The surface this nanobody covers spans several strands of its target and the loops around them, mixing aromatic and aliphatic side chains with charges of both signs. The target is a 7,8-dihydro-8-oxoguanine triphosphatase-like protein from Cynipoidea wasps. Every structure and outcome here is a computed prediction, with no experiment to back it up.

Target sequence: MMASEKEKLFTLVFVKNENGGNPQILLGLKKKGFDQGMWNGFGGKVEINESILEGALRELREECGLTGELKKLGVLHFHGREEETILVVHVLHTYSYNGAIIESEEMQPKWFGIKEIPFGEMKEDARFWFDHMLKGKFFKGYFRYENDRVIDHNIDELTKLEEN

Starting binder: QVQLQESGGGLVQAGGSLRLSCAASGYTFRASAEGWYRQAPGKEREFVAAIRGSGKTVYADSVKGRFTISRDNAKNTVYLQMNSLKPEDTAVYYCAAELSYYDPDLYWGQGTQVTVSS

This is the structural model for those sequences.
Amino acid sequence: MMASEKEKLFTLVFVKNENGGNPQILLGLKKKGFDQGMWNGFGGKVEINESILEGALRELREECGLTGELKKLGVLHFHGREEETILVVHVLHTYSYNGAIIESEEMQPKWFGIKEIPFGEMKEDARFWFDHMLKGKFFKGYFRYENDRVIDHNIDELTKLEEN
Amino acid sequence: QVQLQESGGGLVQAGGSLRLSCAASGYTFRASAEGWYRQAPGKEREFVAAIRGSGKTVYADSVKGRFTISRDNAKNTVYLQMNSLKPEDTAVYYCAAELSYYDPDLYWGQGTQVTVSS
């Protein structure tokens, strides 16, 4: 029970397009603030009384105007020191999306070809798990950050996701 | 408990300089990023500058070339050197910290007033 207050739940959604055999992925650029100039998928904190899927859909709509049939692929755990909150990020994807992409003053969505993913302008952990996500494989990951750098990690490919 | 305490604000003539400090406590892991926002009366709080744990710096366009952010890890303190100050830099300056890599929530200080007179 007390351990549950050490976890914050987040979602991260990747919208994909087959594009006639030339697959693409939609990423968003942060336009202002601490993360200015970085790309990521779409997501955020899961609200009270919201399921993971409900939170993922809400954040996708809010950040880029899309909705879709989201499927869970993986879970990432980000650890700090013992007294810190553990961040649990649920990774989902979709090929079945609807709506018009919205650009805001804070977020600029853009399609990238798989070979053109801008890892150097993304959080450092992405290099370790993006291939699993891009191929639609199930996975779980563990990361420890210190000084904005990955200092320890582990990625396990799974045959199926656990229900939760 | 995370606590951020700003200091170094005050009254300065246009063209002058000030150095703000932000001492951080209540966390034993270095923040993923620390930085500064400012808010003038009647305006929204705006981003000024940030320094990531990696050492990478980011600046708002309005302060590039005039402000420099730095960090002293031994003192767990972030500094904002403000040169060539202008009256439009007048604001309450807030220190902010991003403690966890994927957590977008910032922790805020109480703020320190900077007033630039012409």

Residues are numbered sequentially along each chain, without an antibody numbering scheme. Each step makes substitutions in the binder and is compared with the parent, the best design so far.

What does A96W+Y102R do to predicted affinity? It lowers it sharply. In the parent's CDR3, A96 grazes target F34, while Y102 lies against target F78 and V89 and hydrogen bonds to D125. The variant has no reliable pose, so crowding by the tryptophan is only a guess.

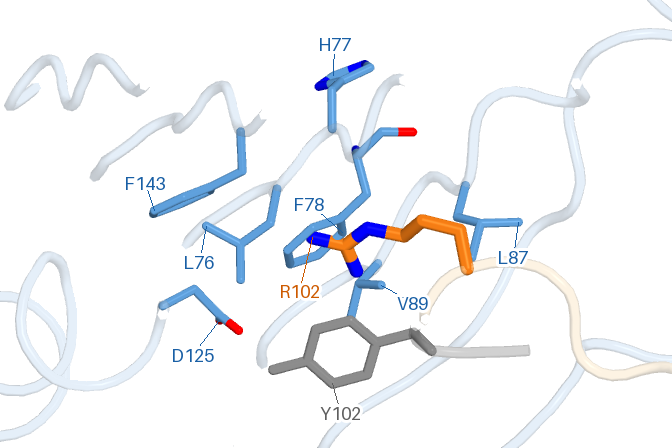
Y102R overlaid on the parent's pose near target F78, V89 and D125, with the old side chain gray, the new one orange and target residues blue. These views use one predicted model apiece and draw its polar contacts as dashes; the text goes by what most predictions agree on, which may be fewer bonds.

Is F29I+A33I+V58L expected to increase affinity? No, a large decrease is expected, and the model cannot place the variant with confidence. In the parent, A33 in CDR1 meets target F34, V58 in CDR2 meets target Q36, and F29 has no lasting contact. Branched isoleucine may be too large at 33, but the substitutions cannot be separated.

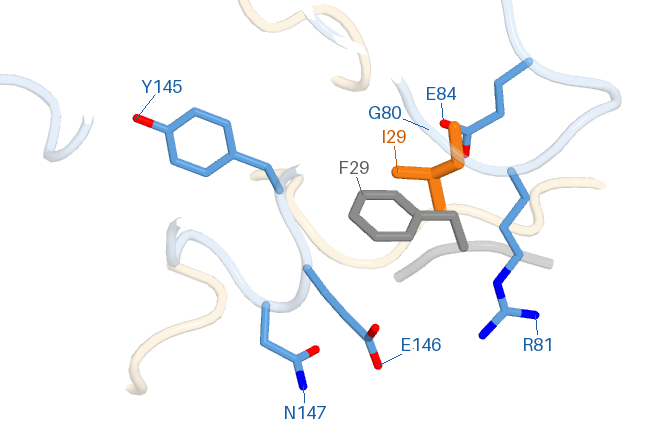
F29I overlaid on the parent's pose near target R81, Y145 and N147.

Does S32T+A96M+Y101F help, hurt or do nothing in the model? It hurts badly, again leaving no dependable pose. Binder S32 only brushes target D148, but Y101 rests on target K123 and Y145 and hydrogen bonds to the E124 backbone. Losing its hydroxyl could matter, as could enlarging A96 beside target F34.

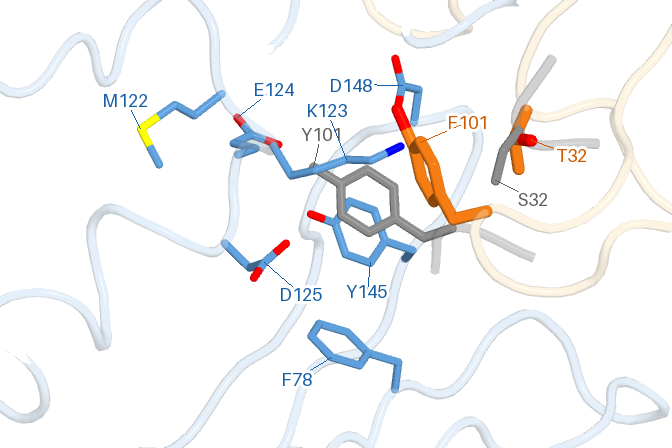
Y101F and S32T near target K123, E124, Y145 and D148.

How does A31T affect predicted binding? Positively, and this variant becomes the parent. The CDR1 alanine had no steady partner, whereas threonine hydrogen bonds to target R81, plausibly anchoring the loop. Binder Y101 also gains target N147 and Y102 gains Y145, although binder R52 loses its salt bridge to D148.

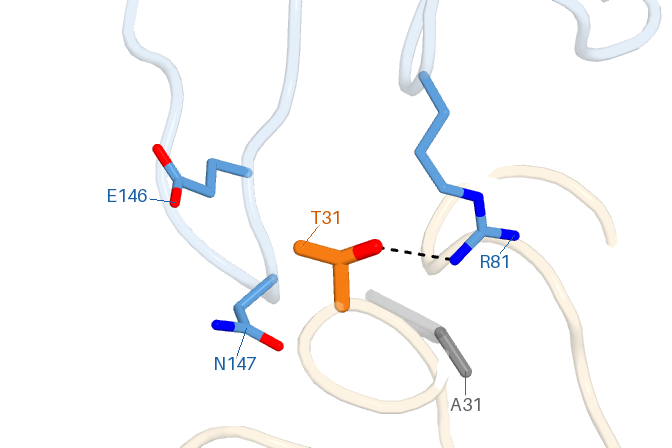
A31T with target R81, E146 and N147.

Does E34W+D103R gain or lose predicted affinity? It loses affinity. Binder position 34 barely reaches target F34 with either side chain. At 103, the charge reversal gives up a salt bridge to target K8, and arginine pairs with target E63 instead. The pose shifts and binder Y101 loses target K123, N147 and D148, so the new bridge may come at the cost of the wider fit.

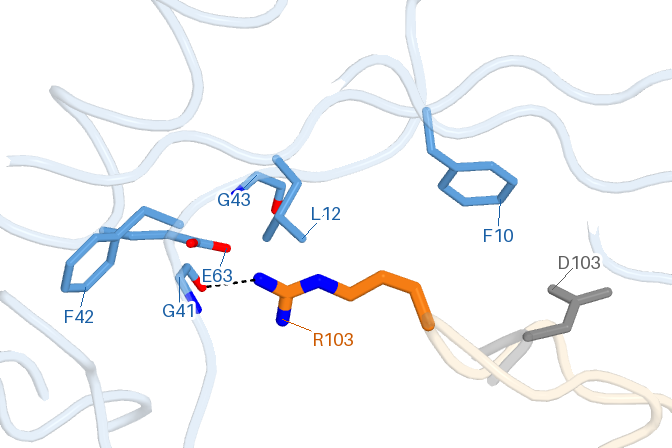
D103R near target F10, G41 and E63, with the old binder overlaid on the new pose.

Would T31R leave predicted binding unaffected? Yes, essentially. Arginine lies against target R81 but gives up the hydrogen bond and brings like charges together. Added contact may offset those costs, and the parent keeps threonine.

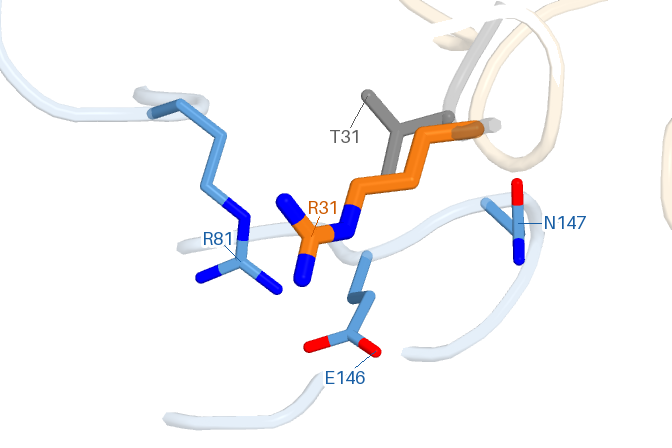
T31R with target R81, E146 and N147.

What happens to modelled affinity with A96Y+D103G? It falls steeply, and no trustworthy pose emerges. Glycine cannot supply the salt bridge from binder D103 to target K8 or its packing on L87. Every enlargement of binder A96 so far has accompanied a lost pose, which suggests little room beside target F34, though none was made alone.

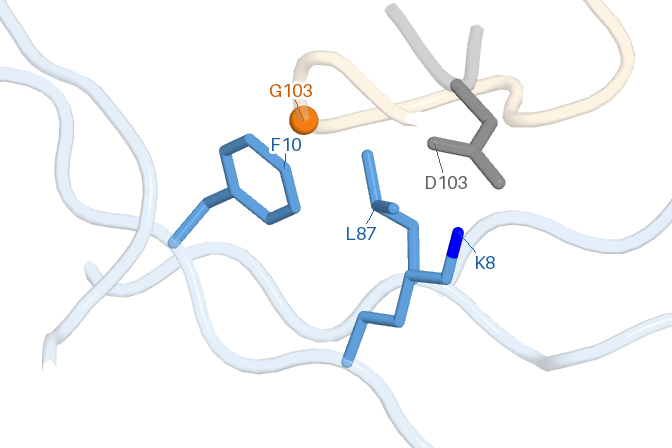
D103G overlaid on the parent's pose near target K8, F10 and L87.

Should we expect higher affinity from E34N+E98R+Y101W? Yes, an increase is expected, and all three carry forward. In CDR3, E98 sat close to the like charge of target D35. Arginine turns that into a salt bridge, displacing binder R52 as the partner, and still packs on F34, though it sits near target K123.

Tryptophan at 101 keeps the tyrosine's contacts with target K123, Y145, N147 and D148 and adds M38, while binder N34 remains marginal. Better charge matching and a broader ring are both plausible contributors.

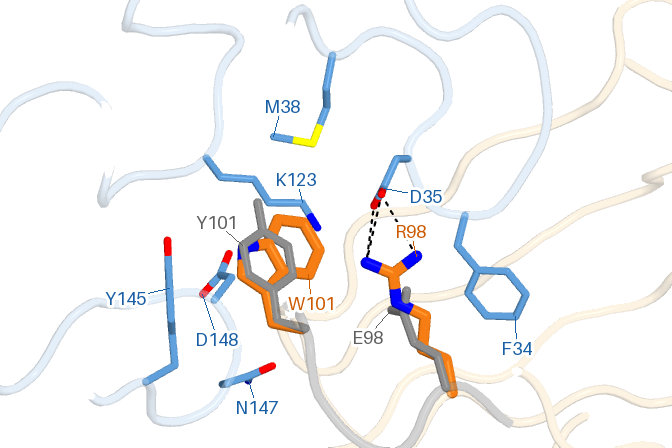
Y101W and E98R with target F34, D35, M38, K123 and Y145.

Is D103N helpful, harmful or neutral in the prediction? Neutral, so the parent stands. Asparagine still packs on target L87, but the salt bridge to K8 disappears, as does one between binder D105 and target K45. The charge at 103 appears dispensable here when the shape is preserved.

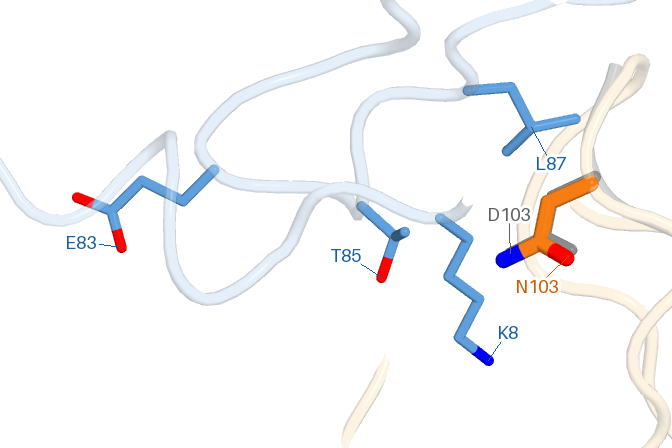
D103N with target K8, T85 and L87.

What is the likely impact of Y102R+D103E on binding? Negative, the model says. Binder Y102 has been lying along target F78, H79, G80, L87 and Y145, hydrogen bonding to the G80 and T85 backbones. Arginine trades those bonds and some packing for a salt bridge to D125, close to positive K123. Glutamate at 103 keeps the K8 bridge but leaves L87. Either change could be responsible.

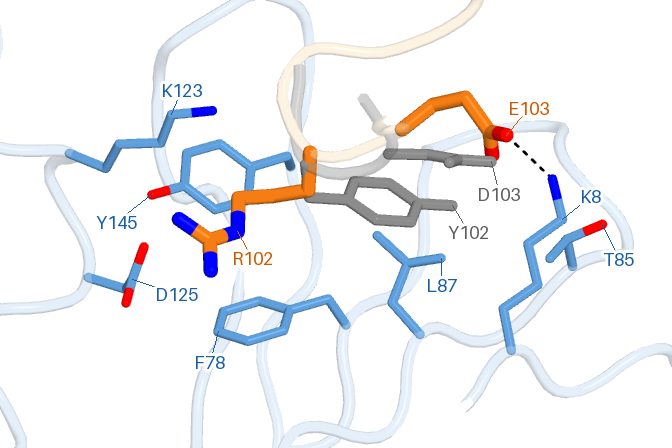
Y102R and D103E with target K8, F78, L87, K123 and D125.

Does the A50P+G53S variant gain or lose affinity? It is predicted to lose a great deal. Proline still meets target F34, serine loses the glycine's faint touch on N147, and binder Y59 drops its backbone hydrogen bond to Q36. These modest changes hardly explain the size of the loss. Both substitutions restrict the backbone and might distort CDR2.

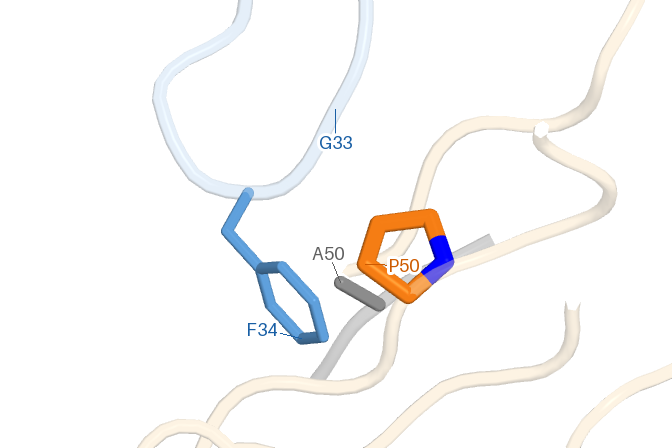
A50P with target G33 and F34.

Is it true that G35V+S100A+Y102V would leave binding untouched? No, predicted binding drops sharply. Valine at 102 retains target F78, L87 and Y145 but cannot make the tyrosine's hydrogen bonds, and A100 loses a slight contact with E83. Binder Y37, A96 and L106 all part from target F34, although R52 and W101 pick it up. The added bulk at binder position 35 may disturb the ring's seat.

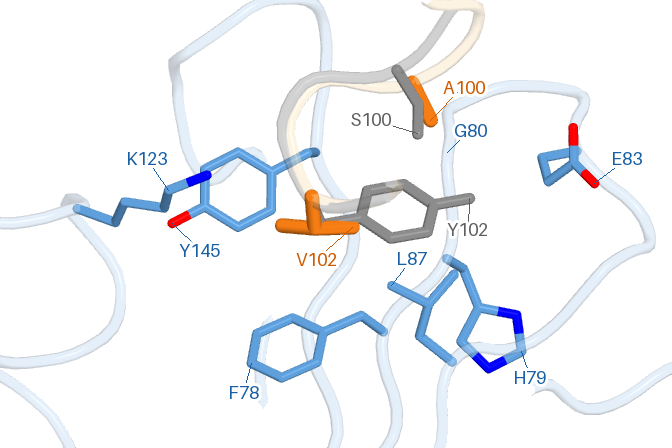
Y102V and S100A with target F78, G80, E83, L87 and Y145.

What does Y102R alone do to predicted affinity? It leaves it about the same, and is not kept. The salt bridge to target D125 and packing on F78, K123 and Y145 seem to balance what tyrosine offered. That points to D103E, at least in combination, as the liability in the earlier pair.

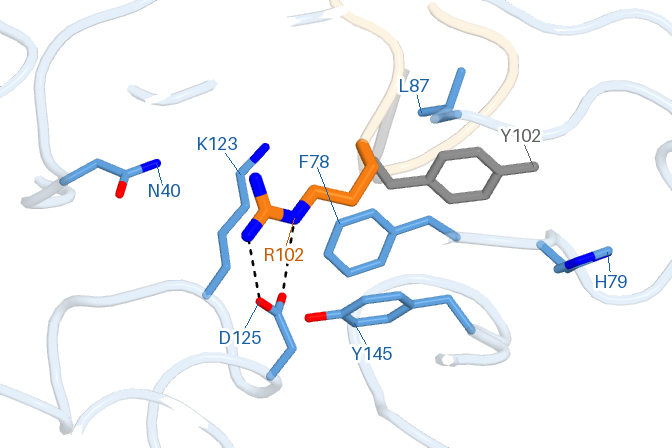
Y102R with target F78, K123, D125 and Y145.

Is V58L expected to raise affinity? No real change is expected, and valine stays. Leucine turns glancing contact with target F34 and Q36 into closer packing, without evident benefit. This hints that F29I or A33I caused the earlier collapse, though the parent was different then.

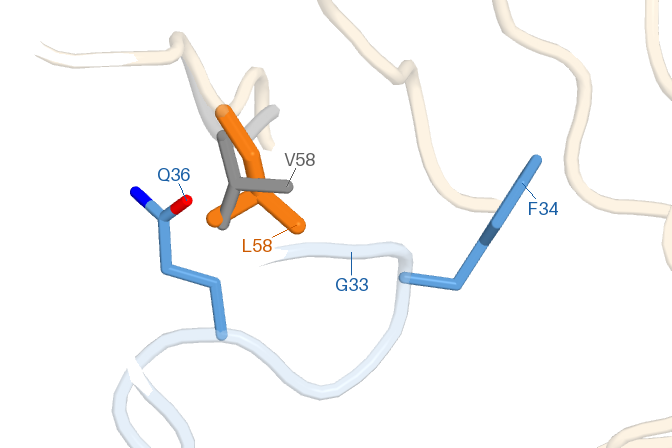
V58L with target G33, F34 and Q36.

Does the model rate S100I+Y102R as helpful, harmful or neutral? Helpful, and the pair enters the parent. Where serine merely grazed target E83, isoleucine packs against G80, E83, T85 and L87, covering some of the ground that Y102 vacates. R102 lies on F78 and K123 and bridges to D125, while binder T31 gains a backbone hydrogen bond with target N147. Since Y102R alone was neutral, isoleucine probably makes the difference, though it may need the arginine beside it.

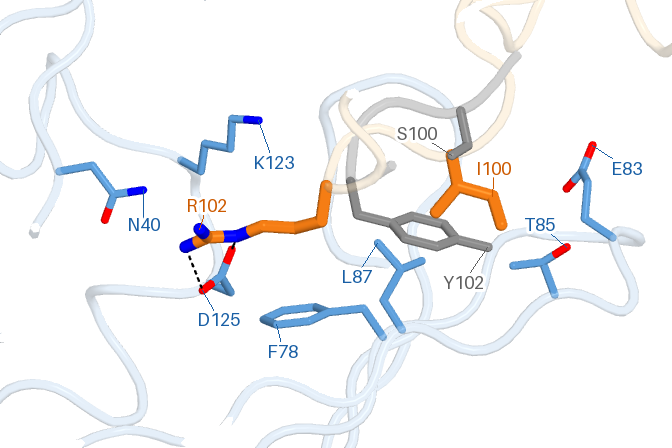
Y102R and S100I with target F78, E83, T85, L87 and D125.

How would you describe the predicted impact of Y59W? Negligible, so the parent keeps tyrosine. This CDR2 position hydrogen bonds to target Q36 through its backbone, which either side chain allows.

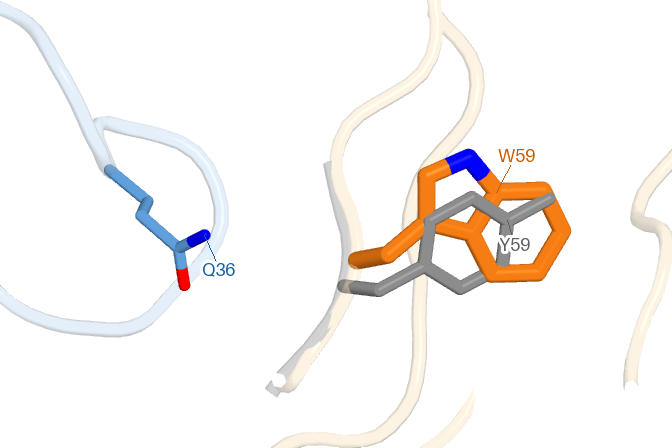
Y59W with target Q36.

The best design overall carries A31T+E34N+E98R+S100I+Y101W+Y102R. It has a confidently modelled interface and is predicted to bind far better than the starting nanobody.

Final binder: QVQLQESGGGLVQAGGSLRLSCAASGYTFRTSANGWYRQAPGKEREFVAAIRGSGKTVYADSVKGRFTISRDNAKNTVYLQMNSLKPEDTAVYYCAARLIWRDPDLYWGQGTQVTVSS

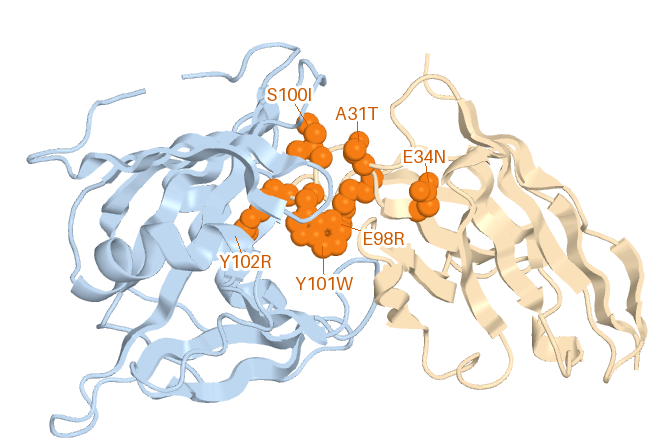
The final complex, with the target pale blue, the binder pale orange and the side chains that differ from the start as orange spheres.

For this target, the predictions favor a snug seat for its F34, formed by binder A33, Y37, A50, A96, R98 and L106. Small residues look safest at binder positions 33, 35, 50, 53 and 96, although the evidence comes entirely from combined substitutions.

CDR3 carries most of the remaining interface. The predictions favor a positive charge at 98 facing target D35, a branched hydrophobic residue at 100 against T85 and L87, and a broad aromatic at 101 among M38, K123 and Y145. Position 102 accepts tyrosine or arginine against F78, with arginine reaching D125 in the best design. Position 103 suits aspartate or asparagine beside L87, while glutamate, arginine and glycine appear only in losing combinations. In CDR1, threonine at 31 is preferred to alanine, and arginine does about as well. Extra bulk at 58 or 59 brings no predicted gain, and the main things to avoid are crowding target F34 and constraining the CDR2 backbone.